A phenylalanine sits in a loop of the bacterial arsenate reductase ArsC, the target of this nanobody. All structures and binding effects here come from computer prediction, with nothing measured in a laboratory.

Target sequence: MPDPFRVLFICTANACRSQMAEALLRHMDPARFHAASAGAHPVGFIHPLAIDTMNALGVSTAGQYSKSWSVYENEPVDLVITLCDAAAAEPCPRWGGPAVTVHWPTDDPVAQPGADADRRDFALQTAHRLRDRIRRLIELDVSALPRHELTRRLDAIGLC

Starting nanobody: EVQLVESGGGVVQPGGSLRLSCAASGFTFSRSVMYWYRQAAGIERELIASISPDGYATYVDSVKGRFTISRDNSENTMYLQMNSLRAEDTGLYYCASLTHTKRGWEVTATEYWGQGTLVTVSS

This is the structural model for those sequences.
Amino acid sequence: MPDPFRVLFICTANACRSQMAEALLRHMDPARFHAASAGAHPVGFIHPLAIDTMNALGVSTAGQYSKSWSVYENEPVDLVITLCDAAAAEPCPRWGGPAVTVHWPTDDPVAQPGADADRRDFALQTAHRLRDRIRRLIELDVSALPRHELTRRLDAIGLC
Amino acid sequence: EVQLVESGGGVVQPGGSLRLSCAASGFTFSRSVMYWYRQAAGIERELIASISPDGYATYVDSVKGRFTISRDNSENTMYLQMNSLRAEDTGLYYCASLTHTKRGWEVTATEYWGQGTLVTVSS
């Protein structure tokens, strides 16, 4: 049996977007995927918007932490997905082998202005977009696709 | 043995200032995210500020602009400068650390806590 495919979701703070993505992938296909998240500059906590949004979708964030991407330095990471432009532009740690790296631009619900209800709605819409992208990732035969073809298909998912 | 020891708490009038310190030992302070929590009577501890190993600080809205978290990695010490104190800032202030242990891809986080230092803002 092949080992689970290791996916690392990255944003700068590792407080909201990457935490929701980790929770969603773990919820949707824990048998084929090991989901994790990290940040270039972690804040050290999961933002309440992320917790509330995942609760609204019935998705657990139990056992998740805001942490530095350096925790995964020299680890065998199969896929790195950056969710914010700032993290995509920063020098990342050296992984333990060749990882596919793709960028799925995702606006930050924490940074949205407005009333609390507007920010909650934005976070829920963001979670739905992440879930749709993750569903398309799950539908790929990630263990069988050549690395360049996997990259191409994953980049296309980030355009949706 | 991990130890986190807070100091600097006391009684202050509204609008006043205090500076808290957290002396850390028994772990690699310079690689750890450090936190200040506070706990008012009868309420759960709440996170108020965090600071990454490289100095990125984050605050909850209720203290933003009034409190400043900082660290000195050479002295294994974290600080909280509290200005414009209000009655609702009264409580026990805890220093905390989150240390990650990794075995392969598995990451476990261990939380360490100090005993707390009391801050009383009395009118």
């Amino acid at each position: 049996m092949p080992d689970p495919f290791r996916v690392l979701f990255i944003c700068t703070a590792n407080a909201c977007r990457s935490q929701m993505a980790e929770a969603l992938l773990r919820h949707m296909d824990p048998a084929r995927f090991h989901a994790a998240s990290a940040g270039a500059h972690p804040v050290g906590f999961i933002h309440p918007l992320a917790i509330d949004t995942m609760n609204a979708l019935g998705v657990s964030t139990a056992g998740q932490y805001s942490k530095s991407w350096s925790v995964y330095e020299n680890e065998p990471v199969d896929l790195v997905i950056t969710l914010c432009d700032a993290a995509a532009a920063e020098p990342c740690p050296r992984w333990g082998g060749p990882a596919v790296t793709v960028h799925w631009p995702t606006d930050d619900p924490v940074a949205q202005p407005g009333a609390d209800a507007d920010r909650r709605d934005f976070a829920l819409q963001t979670a739905h977009r992440l879930r749709d992208r993750i569903r398309r990732l799950i539908e790929l035969d990630v263990s069988a696709l050549p690395r360049h073809e996997l990259t191409r298909r994953l980049d296309a998912i980030g355009l949706c | 043995e991990v130890q986190l020891v807070e100091s600097g708490g006391g009684v202050v009038q509204p609008g006043g200032s205090l500076r808290l310190s957290c002396a850390a030992s028994g772990f690699t302070f310079s690689r750890s995210v450090m936190y200040w929590y506070r706990q008012a009577a009868g309420i759960e501890r709440e996170l108020i500020a965090s600071i990454s190993p490289d100095g990125y600080a984050t605050y909850v809205d209720s203290v933003k602009g009034r409190f400043t978290i900082s660290r000195d990695n050479s002295e294994n010490t974290m600080y909280l400068q509290m200005n414009s104190l209000r009655a609702e800032d009264t409580g026990l202030y805890y220093c905390a650390s989150l240390t990650h242990t990794k075995r392969g891809w598995e990451v476990t986080a261990t939380e360490y806590w100090g005993q707390g230092t009391l801050v009383t803002v009395s009118s």

Each round alters the parent, the best design so far. Substituted residues belong to the binder, and the residues they touch belong to the target.

## Round 1

Problem: The starting parent has no reliable pose, so its contacts are unknown. Is Tyr35→Asn/His100→Asp, in the binding loops CDR1 and CDR3, predicted to be stronger or weaker?

Solution: Neither, it is predicted to be about on par. Its pose also remains uncertain, and the parent stays.

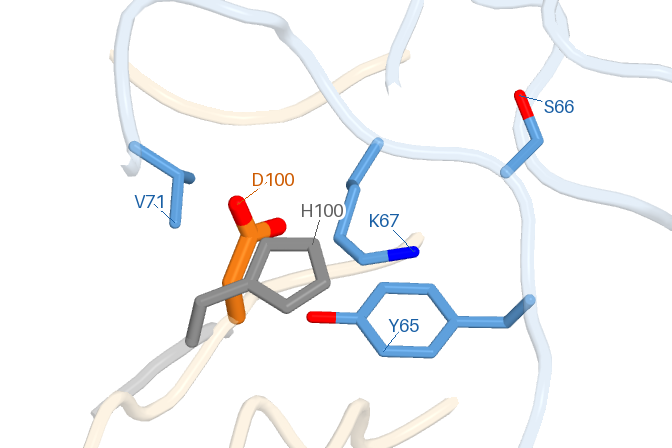
His100→Asp, old side chain gray and new orange, with target Tyr65, Lys67 and Val71 in blue. Throughout, dashed lines are the polar contacts of just the one model drawn; the discussion ignores those that don't recur across predictions.

## Round 2

Problem: Would Tyr35→His/His100→Lys, at the same positions, hurt the binder's grip?

Solution: Yes, predicted binding weakens. No trustworthy pose shows why.

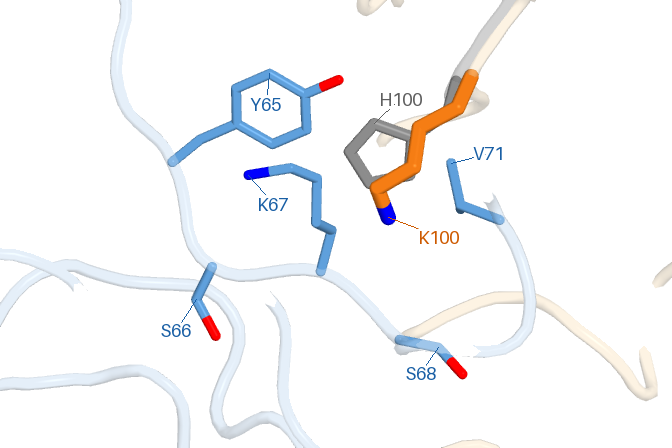
His100→Lys with target Tyr65, Lys67 and Val71.

## Round 3

Problem: Does Lys102→Asn, removing a positive charge from CDR3, make a stronger binder?

Solution: No, it is modelled as weaker, again without dependable contacts to interpret.

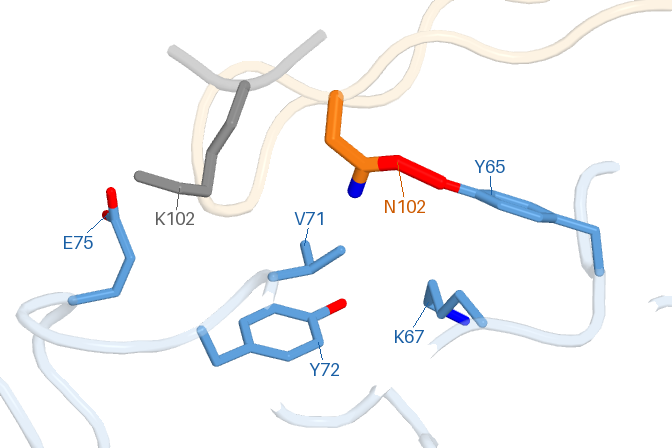
Lys102→Asn with target Val71, Tyr72 and Glu75.

## Round 4

Problem: Thr58→Tyr/Trp105→Phe adds a ring to CDR2 and shrinks one in CDR3. Is it stronger or weaker than the parent?

Solution: Far stronger in prediction, and it becomes the parent. A credible pose appears, with Tyr58 against Phe45. Phe105 nestles among the strand residues Arg6, Val7, Leu8, His34, Ala35 and Ala36, plus Tyr72 and Val77, and its backbone hydrogen-bonds to Tyr72. Both rings plausibly bury nonpolar surface, but neither can be credited alone.

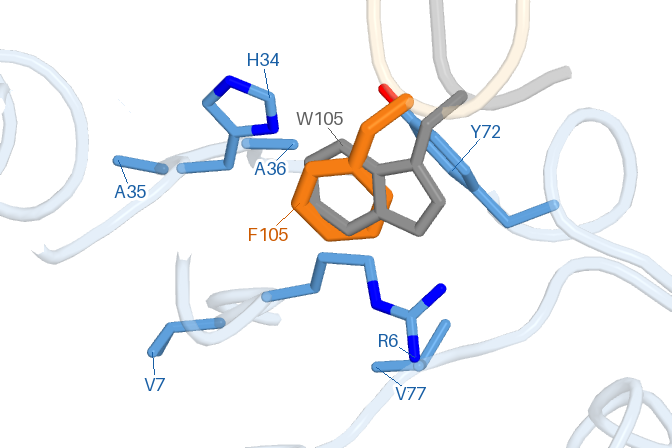
Trp105→Phe with target Arg6, His34, Tyr72 and Val77.

## Round 5

Problem: Would Phe105→His, replacing the ring in that pocket, loosen the binder's hold?

Solution: Yes, computed binding weakens. His105 only grazes Asp3, Arg6 and His34, while binder Lys102 loses Val71 and binder Val107 loses Lys67. A smaller, polar ring probably suits this largely nonpolar pocket poorly.

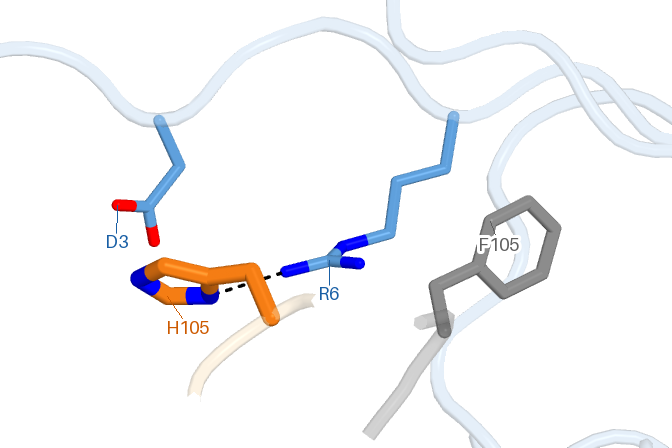
Phe105→His, the old binder overlaid on the new pose, with target Asp3 and Arg6.

## Round 6

Problem: Phe105→Tyr adds a hydroxyl to the same ring. Is this a stronger binder?

Solution: No, it is predicted to be weaker. Tyr105 keeps Arg6, His34, Ala36 and Tyr72 but loses Val7, Leu8, Ala35, Val77 and the backbone hydrogen bond, although binder Lys102 gains packing against Glu75. The hydroxyl may prevent full seating.

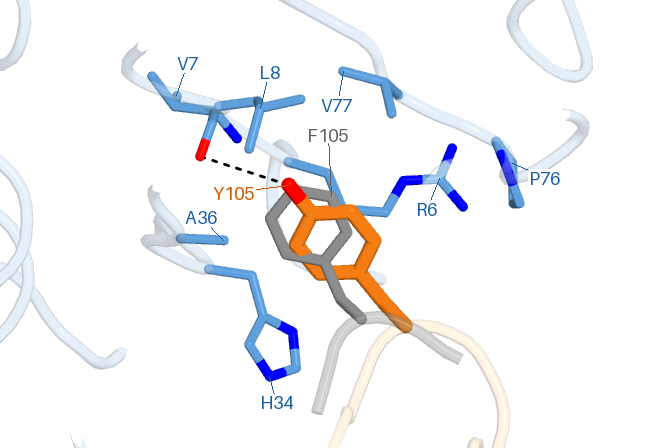
Phe105→Tyr with target Arg6, Leu8, His34 and Val77.

## Round 7

Problem: Arg31 in CDR1 forms a salt bridge with Glu73. Is Arg31→Lys stronger or weaker than the parent?

Solution: Stronger, by prediction, and it is carried forward. Lys31 merely brushes Ser68, Ser70 and Glu73, so the contacts do not explain the gain.

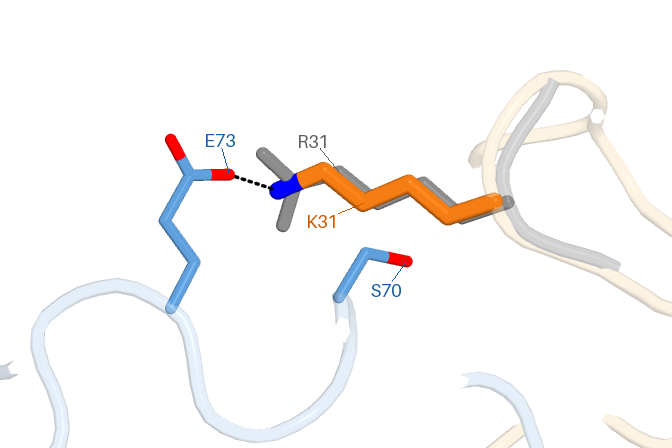
Arg31→Lys with target Ser70 and Glu73.

## Round 8

Problem: Tyr56 in CDR2 rests against His41. Would Tyr56→Gly hurt binding?

Solution: Yes, predicted binding falls sharply. Gly56 makes no lasting contact, binder Val33 loses Pro42, and binder Ser52 loses His41 and Pro42. The ring may help seat its neighbours on this target loop.

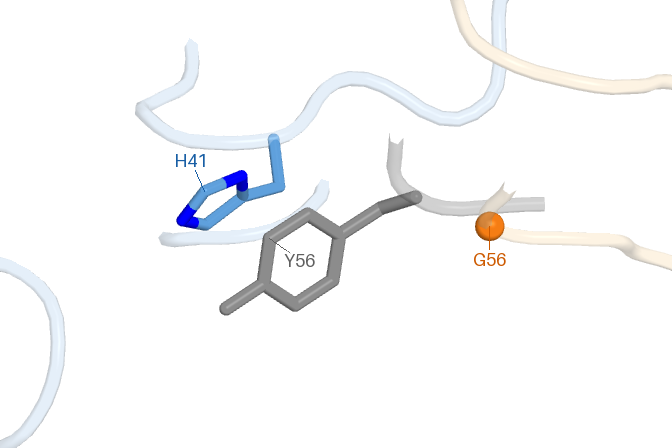
Tyr56→Gly with target His41.

## Round 9

Problem: Val33 in CDR1 touches Pro42 and Gly44, and Phe105 fills its pocket. Is Val33→Thr/Phe105→Gly a stronger binder?

Solution: No, it is modelled as far weaker, and the pose becomes uncertain. Emptying the pocket is a likely cause, though Thr33 may contribute.

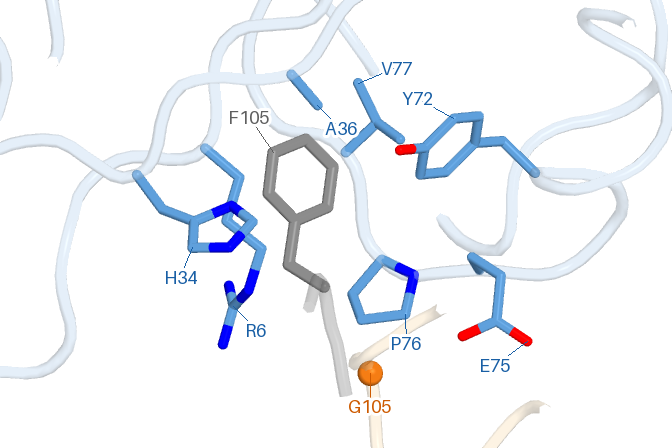
Phe105→Gly with target Arg6, His34, Tyr72 and Val77.

## Round 10

Problem: Tyr35 hydrogen-bonds to the Gly44 backbone, while Lys102 touches Val71 and forms a salt bridge with Glu75. Is Tyr35→Asn/Lys102→Ile stronger or weaker?

Solution: Weaker, in prediction. Asn35 scarcely reaches Val43, and Ile102 lies against Val71, Tyr72 and Glu75 without pairing charges. Either lost polar interaction could be responsible.

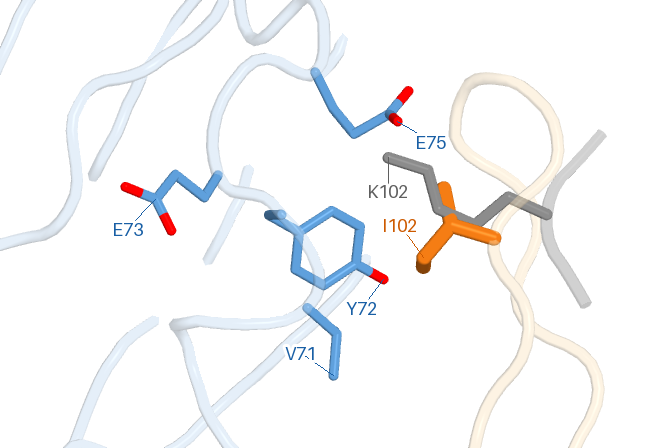
Lys102→Ile with target Val71, Tyr72 and Glu75.

## Round 11

Problem: His100 leans on Tyr65 and Lys67. Would His100→Ile hurt the binder's grip?

Solution: No, the predicted grip improves, making this the parent. Ile100 keeps both partners and adds Val71, while binder Phe105 gains Glu75 and loses Leu8. A branched hydrocarbon probably better matches the target's ring, valine and lysine stem.

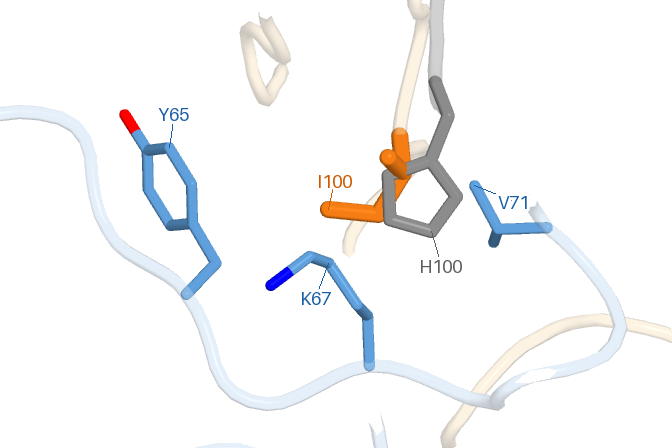
His100→Ile with target Tyr65, Lys67 and Val71.

## Round 12

Problem: Asp54 in CDR2 hydrogen-bonds to His41, and Leu98 in CDR3 skims Tyr65. Is Asp54→Glu/Leu98→Arg a stronger binder?

Solution: No, computed binding is far weaker. Glu54 touches His41 without the hydrogen bond, while Arg98 meets Tyr65 and hydrogen-bonds to the Gly44 backbone. Burying arginine's charge may be costly, but the two effects are not separated.

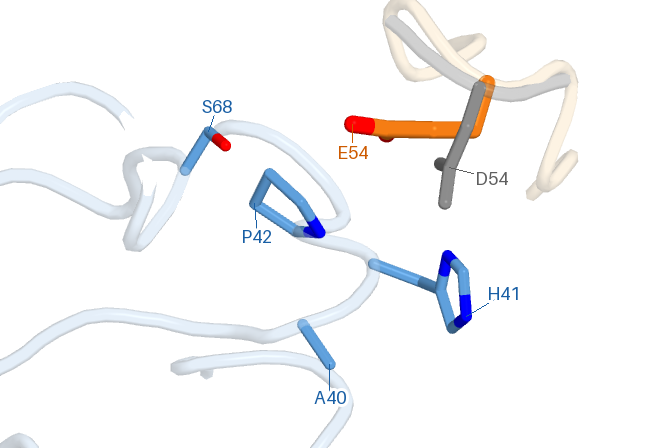
Asp54→Glu with target His41, Pro42 and Ser68.

## Round 13

Problem: Asp54→Glu/Phe105→Trp enlarges both the partner of target His41 and the pocket ring. Is it stronger or weaker than the parent?

Solution: Far weaker, as modelled. Glu54 just reaches Ser68. Trp105 loses Val7, Ala35, Glu75 and the backbone hydrogen bond, and binder Val33 and Ser52 lose their packing on the His41–Pro42 stretch. Tryptophan may be too bulky, although it is not tested alone.

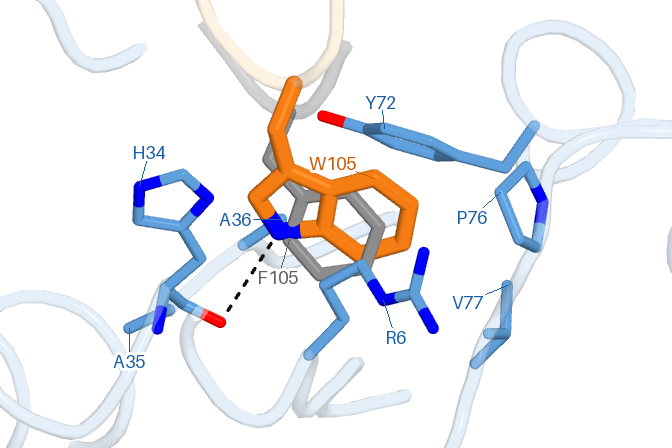
Phe105→Trp with target Arg6, His34, Tyr72 and Val77.

## Round 14

Problem: Val33 contacts Pro42, and Asp54 still bonds to His41. Would Val33→Met/Asp54→Glu hurt binding?

Solution: No, predicted binding improves, and both substitutions are kept. Met33 retains Pro42 and Glu54 hydrogen-bonds to Ser68 and Ser70, while binder Ser52 loses His41. Glutamate's reach may help, but it forms neither bond in rounds 12 and 13, so the credit goes to the pair.

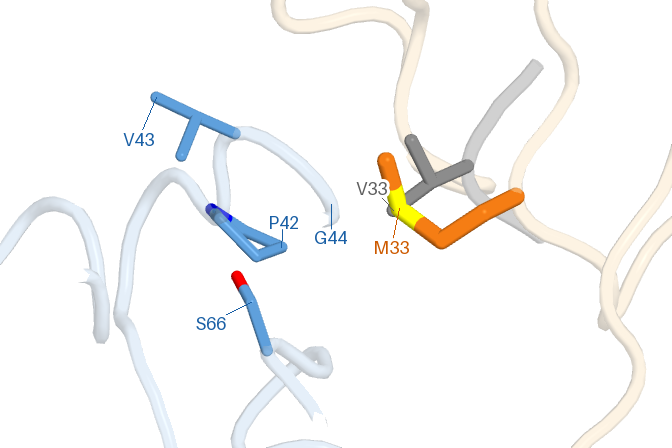
Val33→Met with target Pro42, Val43 and Gly44.

## Round 15

Problem: Tyr56 still lies against His41. Does Tyr56→Ala make a stronger binder?

Solution: No, it is predicted to be far weaker. Ala56 retains contact with His41, and binder Phe105 loses Ala35. Together with the glycine result, this suggests that a small residue cannot replace the ring's broad surface.

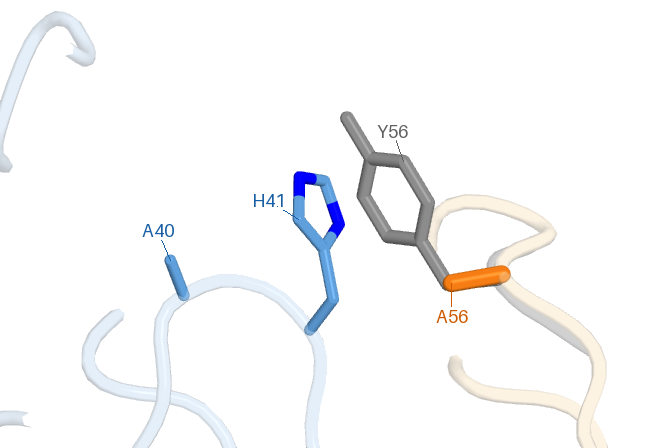
Tyr56→Ala with target Ala40 and His41.

## Round 16

Problem: Tyr35 presses against Gly44 and bonds to its backbone. Is Tyr35→Asn alone stronger or weaker than the parent?

Solution: Far weaker, by prediction. Asn35 has no stable contact, probably because it is too short. The neutral result in round 1 involves another substitution and a parent with no dependable pose to lose.

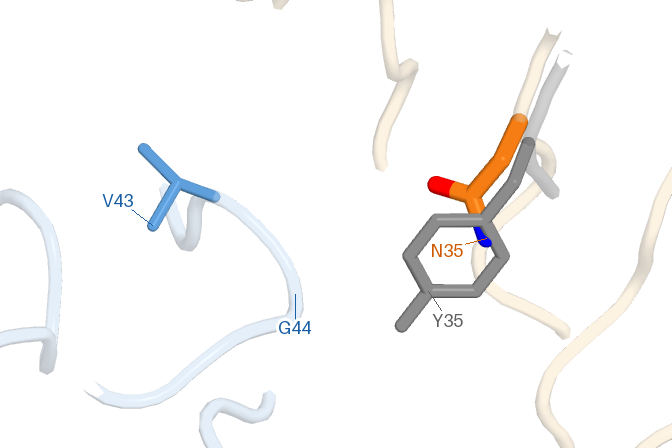
Tyr35→Asn with target Val43 and Gly44.

## What the target favors

The best design comes from round 14 and is predicted to bind far better than the start, with a confidently modelled interface. It carries Arg31→Lys/Val33→Met/Asp54→Glu/Thr58→Tyr/His100→Ile/Trp105→Phe.

Final sequence: EVQLVESGGGVVQPGGSLRLSCAASGFTFSKSMMYWYRQAAGIERELIASISPEGYAYYVDSVKGRFTISRDNSENTMYLQMNSLRAEDTGLYYCASLTITKRGFEVTATEYWGQGTLVTVSS

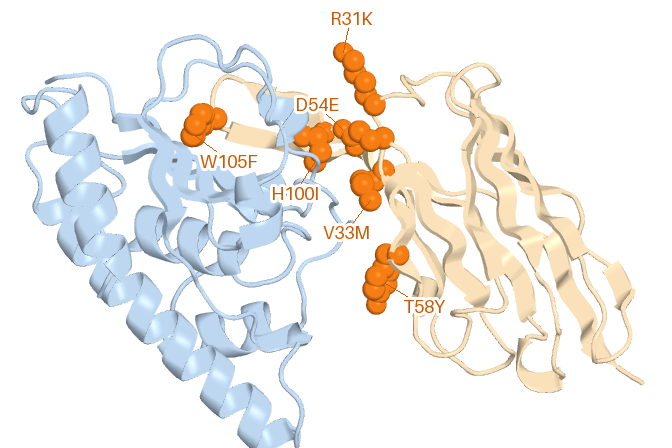
The final complex, target pale blue and binder pale orange, with side chains changed from the start as orange spheres.

The predictions favor phenylalanine at binder position 105, between the target's strands and Tyr72. Along the target loop from His41 to Phe45, they favor binder tyrosines: Tyr35 bonding to Gly44, Tyr56 covering His41 and, though never tested alone, Tyr58 against Val43 and Phe45.

Elsewhere on the binder, they favor nonpolar Ile100 beside target Val71, positive Lys102 near target Glu75, lysine over arginine at 31, and Met33 together with Glu54. They argue against histidine or tyrosine at 105 and short side chains at 35 or 56. Glycine or tryptophan at 105 and arginine at 98 also look best avoided, though that evidence comes only from paired substitutions.